Interviewer: The target is the DUF6318 domain-containing protein from Oryzihumus leptocrescens.

Its sequence is: MPAAARAHTPAGAEAFARYFFAQFNASLQQAKPDLLGGLASDACKSCQAFIDTAVEYRTNGQHYSGEPFTVATVGAIDQQGNDETRVLVSGVQHPGAVVDASGKIVQQTKYQKGQFSVHLKWINGAWVAEELKVVK

The starting minibinder is: MEITIYSKNPRKRRRLRRRIRRWLRENGISERDVKSATVKVYDEYERFMFLRIKTNDGREYFNPFFFFFV

Designer: The structures are computed, so every effect on binding is a prediction rather than a measurement.

Interviewer: What does R47D+E60V do to the binder in the first round?

Designer: It outperforms the start in silico and becomes the baseline. In a binder loop, R47 sits near the target's equally positive K136; aspartate forms a salt bridge there and stays against target V134. On the fourth strand, valine removes a negative charge near target E56 and makes a backbone hydrogen bond to target Q62. Both edits plausibly relieve repulsion, but neither can be credited alone.

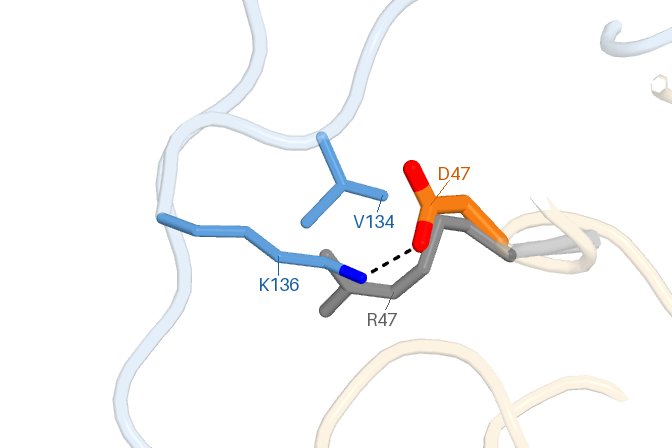
R47D beside target V134 and K136, with the old side chain gray, the new one orange and target residues blue. These views use one predicted model apiece and draw its polar contacts as dashes; the text goes by what most predictions agree on, which may be fewer bonds.

Interviewer: What about Y42N+F48H on top of that?

Designer: It is a far poorer predicted binder, so the baseline stands. Loop residue Y42 lies against target Q48, A49 and D52, hydrogen-bonding to the aspartate, while binder F48 fills a hydrophobic patch including target F50, F116, L132 and V134. With smaller, more polar replacements, the binder cannot be placed reliably, so the new contacts are unknown.

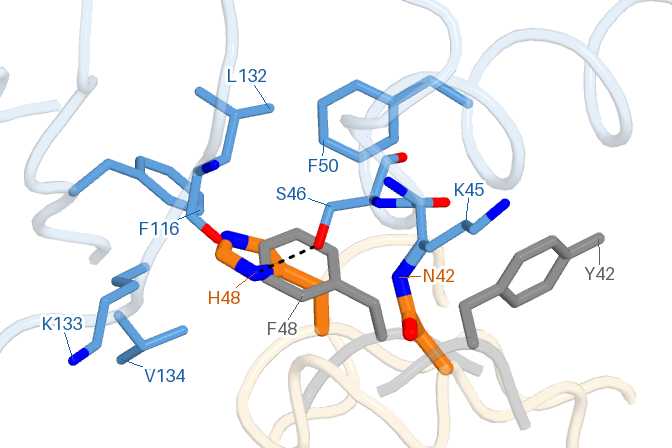
Y42N+F48H, with target residues including F50, F116, L132 and V134.

Interviewer: How does F48L fare alone?

Designer: The modelled interaction gets weaker, and F48 stays. Leucine still reaches target S46 and V134 but loses A49, F50, F116 and L132. Binder E26 gains a salt bridge to target K110, apparently without compensating. The patch seems to need the ring's size and shape as well as its hydrophobicity.

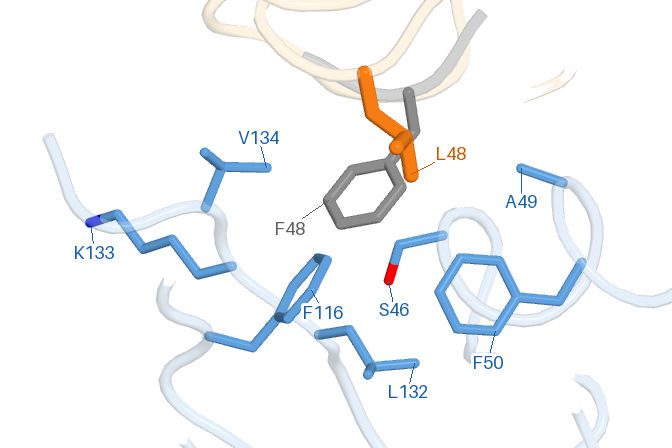
F48L amid target S46, A49, F50, F116, L132 and V134.

Interviewer: And F50V, on the binder's third strand?

Designer: That is expected to be a stronger binder, and it is carried forward. The phenylalanine has no consistent target contact, and valine only grazes target T53. Elsewhere, binder W23 meets target Q107, and binder E26 pairs with target K110. Removing bulk may let the binder's helix settle against the target.

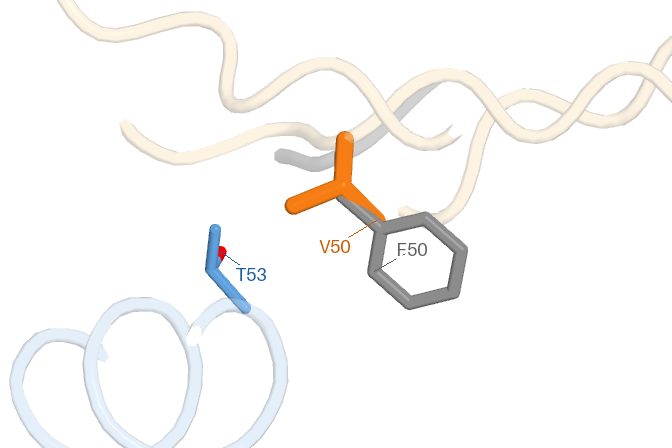
The binder's F50V edit near target T53.

Interviewer: What happens with P64L?

Designer: It underperforms in silico and is dropped. This loop proline rests on target T53; leucine keeps that contact and adds target F24, A49 and F50. The contacts therefore don't explain the result. Proline's rigidity may hold the loop in a useful shape.

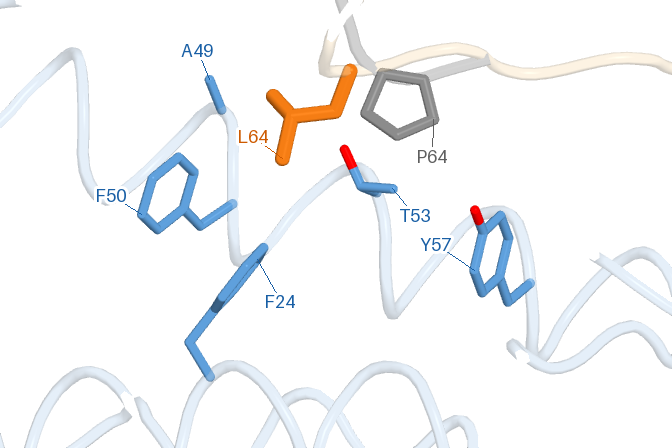
P64L with target F24, A49, F50, T53 and Y57.

Interviewer: What comes of V60H+P64H?

Designer: The modelled interaction gets much weaker, so neither edit is kept. H60 touches target N60, as valine does, but lacks the backbone hydrogen bond to target Q62. H64 still meets target T53, yet the binder shifts position. The larger, polar rings may disturb how the strand and loop sit.

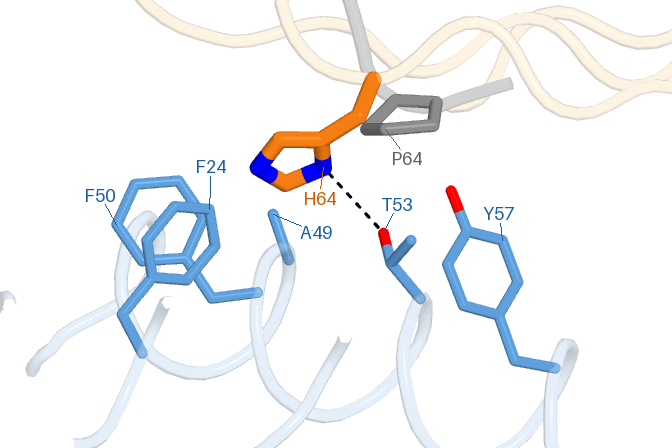
P64H alongside target F24, A49, F50, T53 and Y57.

Interviewer: How does D47Y compare with the baseline?

Designer: It is a poorer predicted binder, and D47 remains. Tyrosine lies against target V134 and K136 but gives up the salt bridge to that lysine. This suggests that negative charge is worth more here than added surface.

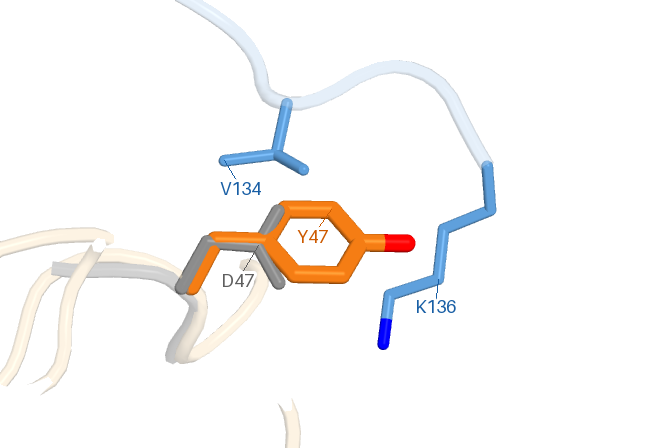
D47Y next to target V134 and K136.

Interviewer: And the two loop edits Y42M+F66V?

Designer: They underperform by a wide margin in silico and are set aside. Methionine keeps target Q48 and A49 but loses the contact and hydrogen bond with target D52, whose salt bridge to binder K40 also disappears. Binder F66 has no stable partner in this baseline, and valine only brushes target F50, F116 and V134. Losing the hold on D52 is a plausible cause, though the edits aren't separated.

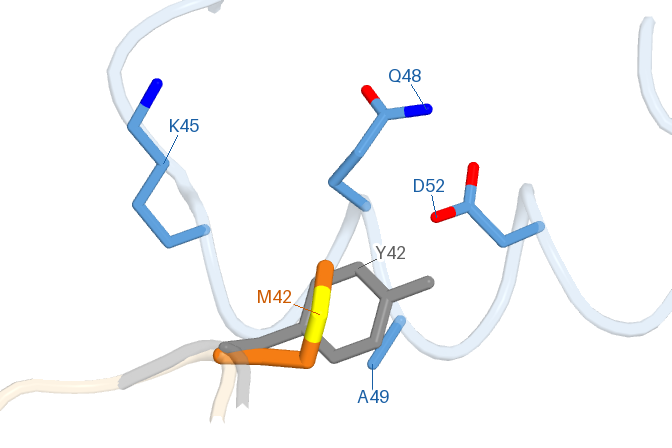
Y42M with target K45, Q48, A49 and D52.

Interviewer: What does F67H do?

Designer: It is expected to be a much weaker binder, so F67 stays. This loop phenylalanine makes no persistent target contact in the baseline, and histidine skims target Q112, K113 and G114. Binder K40 again loses its salt bridge to target D52. The local contacts explain little; the hydrophobic ring may help organize the binder's tail.

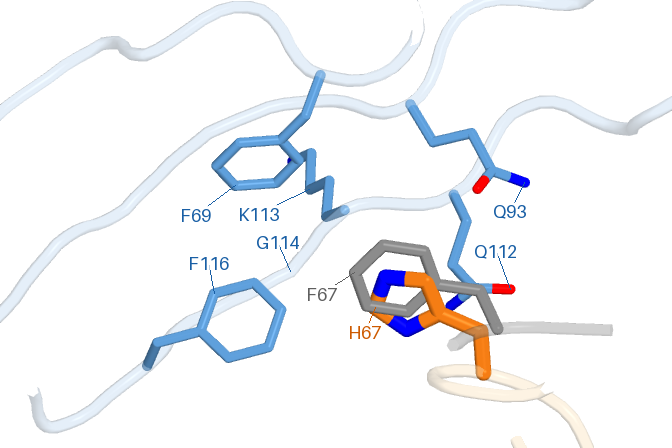
F67H near target Q93, Q112, K113, G114 and F116.

Interviewer: How about P64L+F68A?

Designer: That is a far poorer predicted binder, and the baseline holds. L64 trades target T53 for F24, A49 and F50, while binder position 68 moves from a glancing contact with target Q112 to one with V134. The binder shifts, losing its salt bridges to target K110 and D52. An altered tail may unsettle distant parts of the interface.

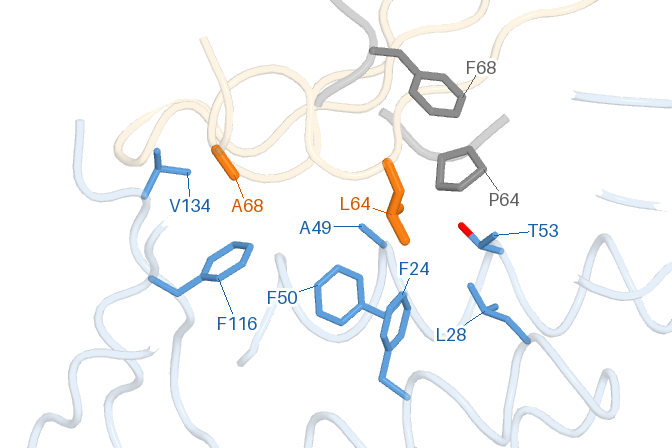
P64L+F68A with target residues including F24, A49, F50, T53 and V134.

Interviewer: What does F48L do now that the baseline carries F50V?

Designer: The modelled interaction gets much weaker, and F48 is retained. Leucine reaches only target K45 and S46, leaving the hydrophobic patch. The binder moves, its Y45 parting from target K133 and its D47 from target V134. The phenylalanine appears to anchor this whole loop.

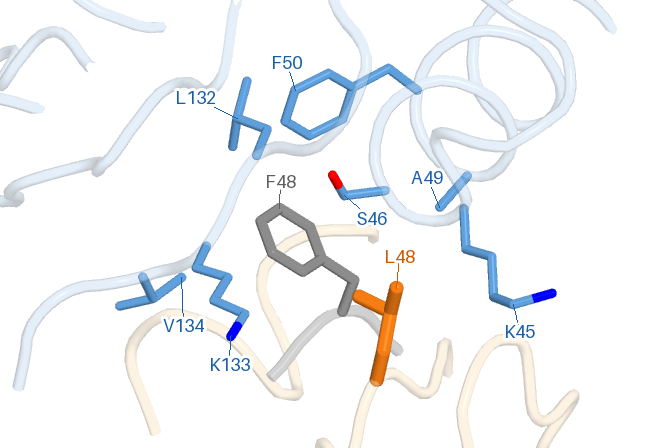
F48L with target K45, S46, F50, L132, K133 and V134.

Interviewer: And F62V, on the fourth strand?

Designer: It outperforms the baseline in silico and takes its place. Valine touches target T53 and E56, just as phenylalanine does. Meanwhile, binder V50 gains contact with target A49, and binder R52 settles against target E56. The compact side chain may let the sheet lie closer to the target helix, and valine's branching generally suits strands.

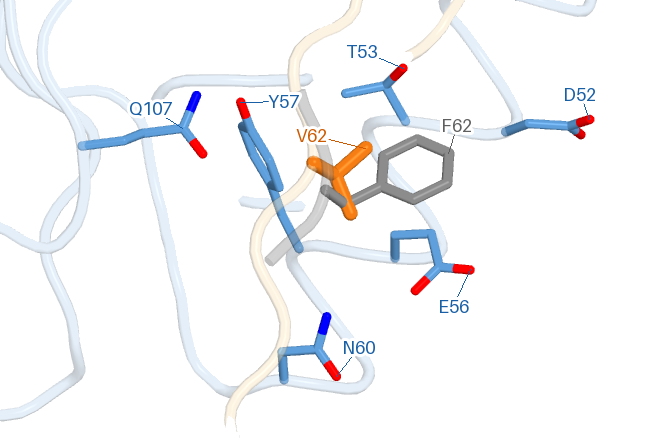
F62V facing target D52, T53, E56, Y57 and N60.

Interviewer: What is the effect of F68A+F69E?

Designer: The pair underperforms heavily in silico and isn't kept. Binder F68 lightly touches target Q93 and Q112, and binder F69 has no regular partner. Afterwards, alanine rests on target Q112 and glutamate grazes it. Binder V50 loses target A49, although Y42 gains target K45 and F67 gains target F116. These mixed changes don't account for so large a drop.

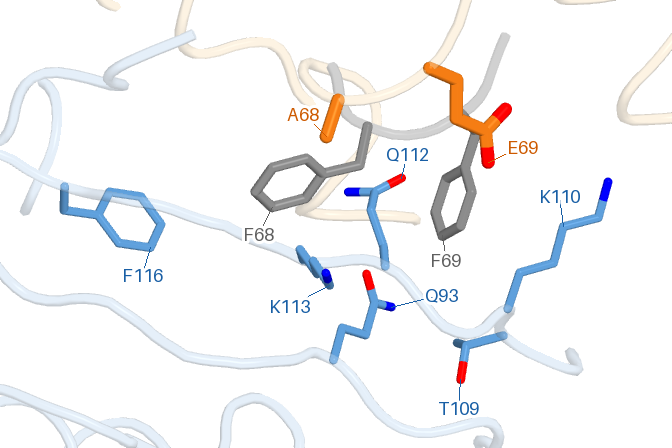
F68A+F69E near target Q93, K110, Q112, K113 and F116.

Interviewer: How does the round with V62Y+F65Y go?

Designer: It gives a poorer predicted binder, leaving the baseline unchanged. Y62 adds target D52 to T53 and E56, while neither ring at binder position 65 engages the target consistently. Binder V50, R52 and V60 lose their packing against target A49, E56 and N60, respectively. Bulk at 62 may prop the sheet away, though F65Y could contribute.

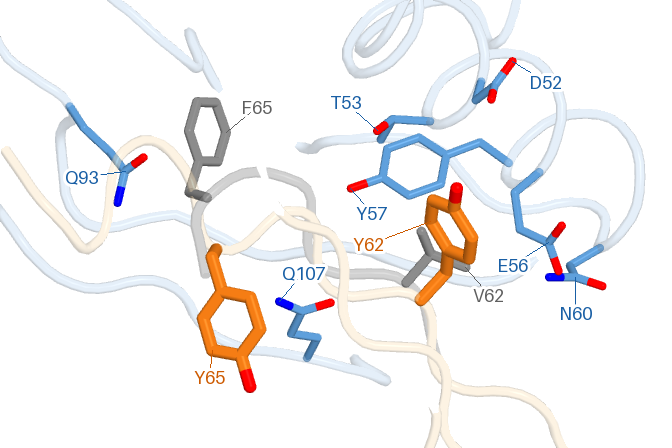
V62Y+F65Y with target residues including D52, T53, E56 and N60.

Interviewer: What about K40R+D47N?

Designer: The modelled interaction gets weaker, and both edits are dropped. On the second strand, arginine preserves the salt bridge to target D52. Asparagine touches target V134, as D47 does in this baseline. The unchanged contacts offer no explanation, but losing negative charge near target K136 would fit the D47Y result.

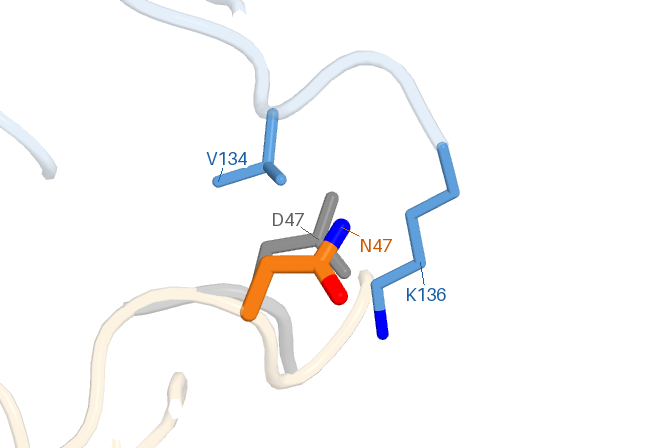
D47N beside target V134 and K136.

Interviewer: And V62S?

Designer: It is expected to be a weaker binder, so V62 stays. Serine keeps target E56 but loses T53, and binder R59 comes near the similarly charged target K104. Serine is probably too small or polar to fill valine's place.

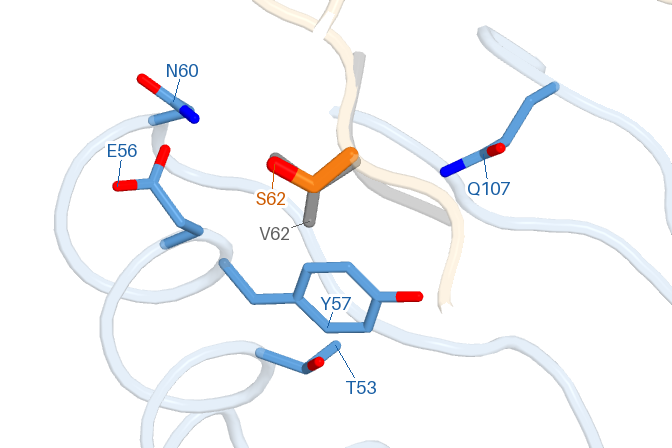
V62S with target T53, E56, Y57, N60 and Q107.

Interviewer: What does V60H do by itself?

Designer: It underperforms sharply in silico and is discarded. Histidine retains both the contact with target N60 and the backbone hydrogen bond to target Q62. Farther away, binder Y42, F48 and V50 lose packing against target D52, K133 and A49, respectively, while Y42 gains target K45 and D47 gains target K136. The cause is unclear, though histidine may alter how the sheet sits.

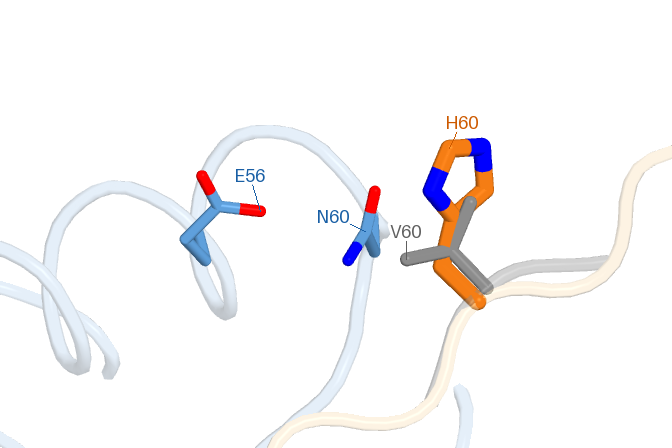
V60H next to target E56 and N60.

Interviewer: Which design is best overall?

Designer: The one carrying R47D+F50V+E60V+F62V. It is a far better predicted binder than the start, with a confidently modelled interface.

Its sequence is: MEITIYSKNPRKRRRLRRRIRRWLRENGISERDVKSATVKVYDEYEDFMVLRIKTNDGRVYVNPFFFFFV

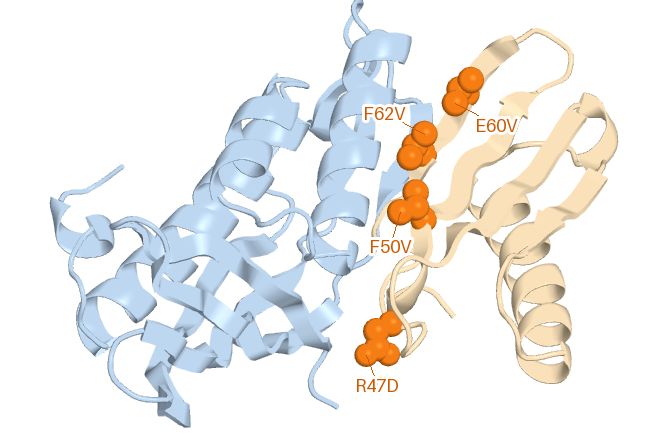
The whole final complex, with the target pale blue, the binder pale orange and side chains that differ from the start as orange spheres.

Interviewer: So what does this target want from a binder?

Designer: The predictions favor phenylalanine at binder position 48, set into the patch around target F50, F116, L132 and V134, and tyrosine at 42, hydrogen-bonded to target D52. They also favor complementary charges: binder K40 and R52 opposite target D52 and E56, binder E26 opposite target K110, and aspartate at 47, although its bridge to target K136 is not always present.

On the binder's strands, compact valines fare best at 50, 60 and 62, while its helix meets target Q107 through W23 and N27. Proline at 64 and the tail phenylalanines are preferred too, though among those rings only F67 is edited alone.

The predictions disfavor leucine at 48 or 64, histidine at 60 or 67, and either a bulky ring or serine at 62. Extra contact at one position is no guarantee of a better predicted binder, so each side chain is best judged by how the whole interface responds.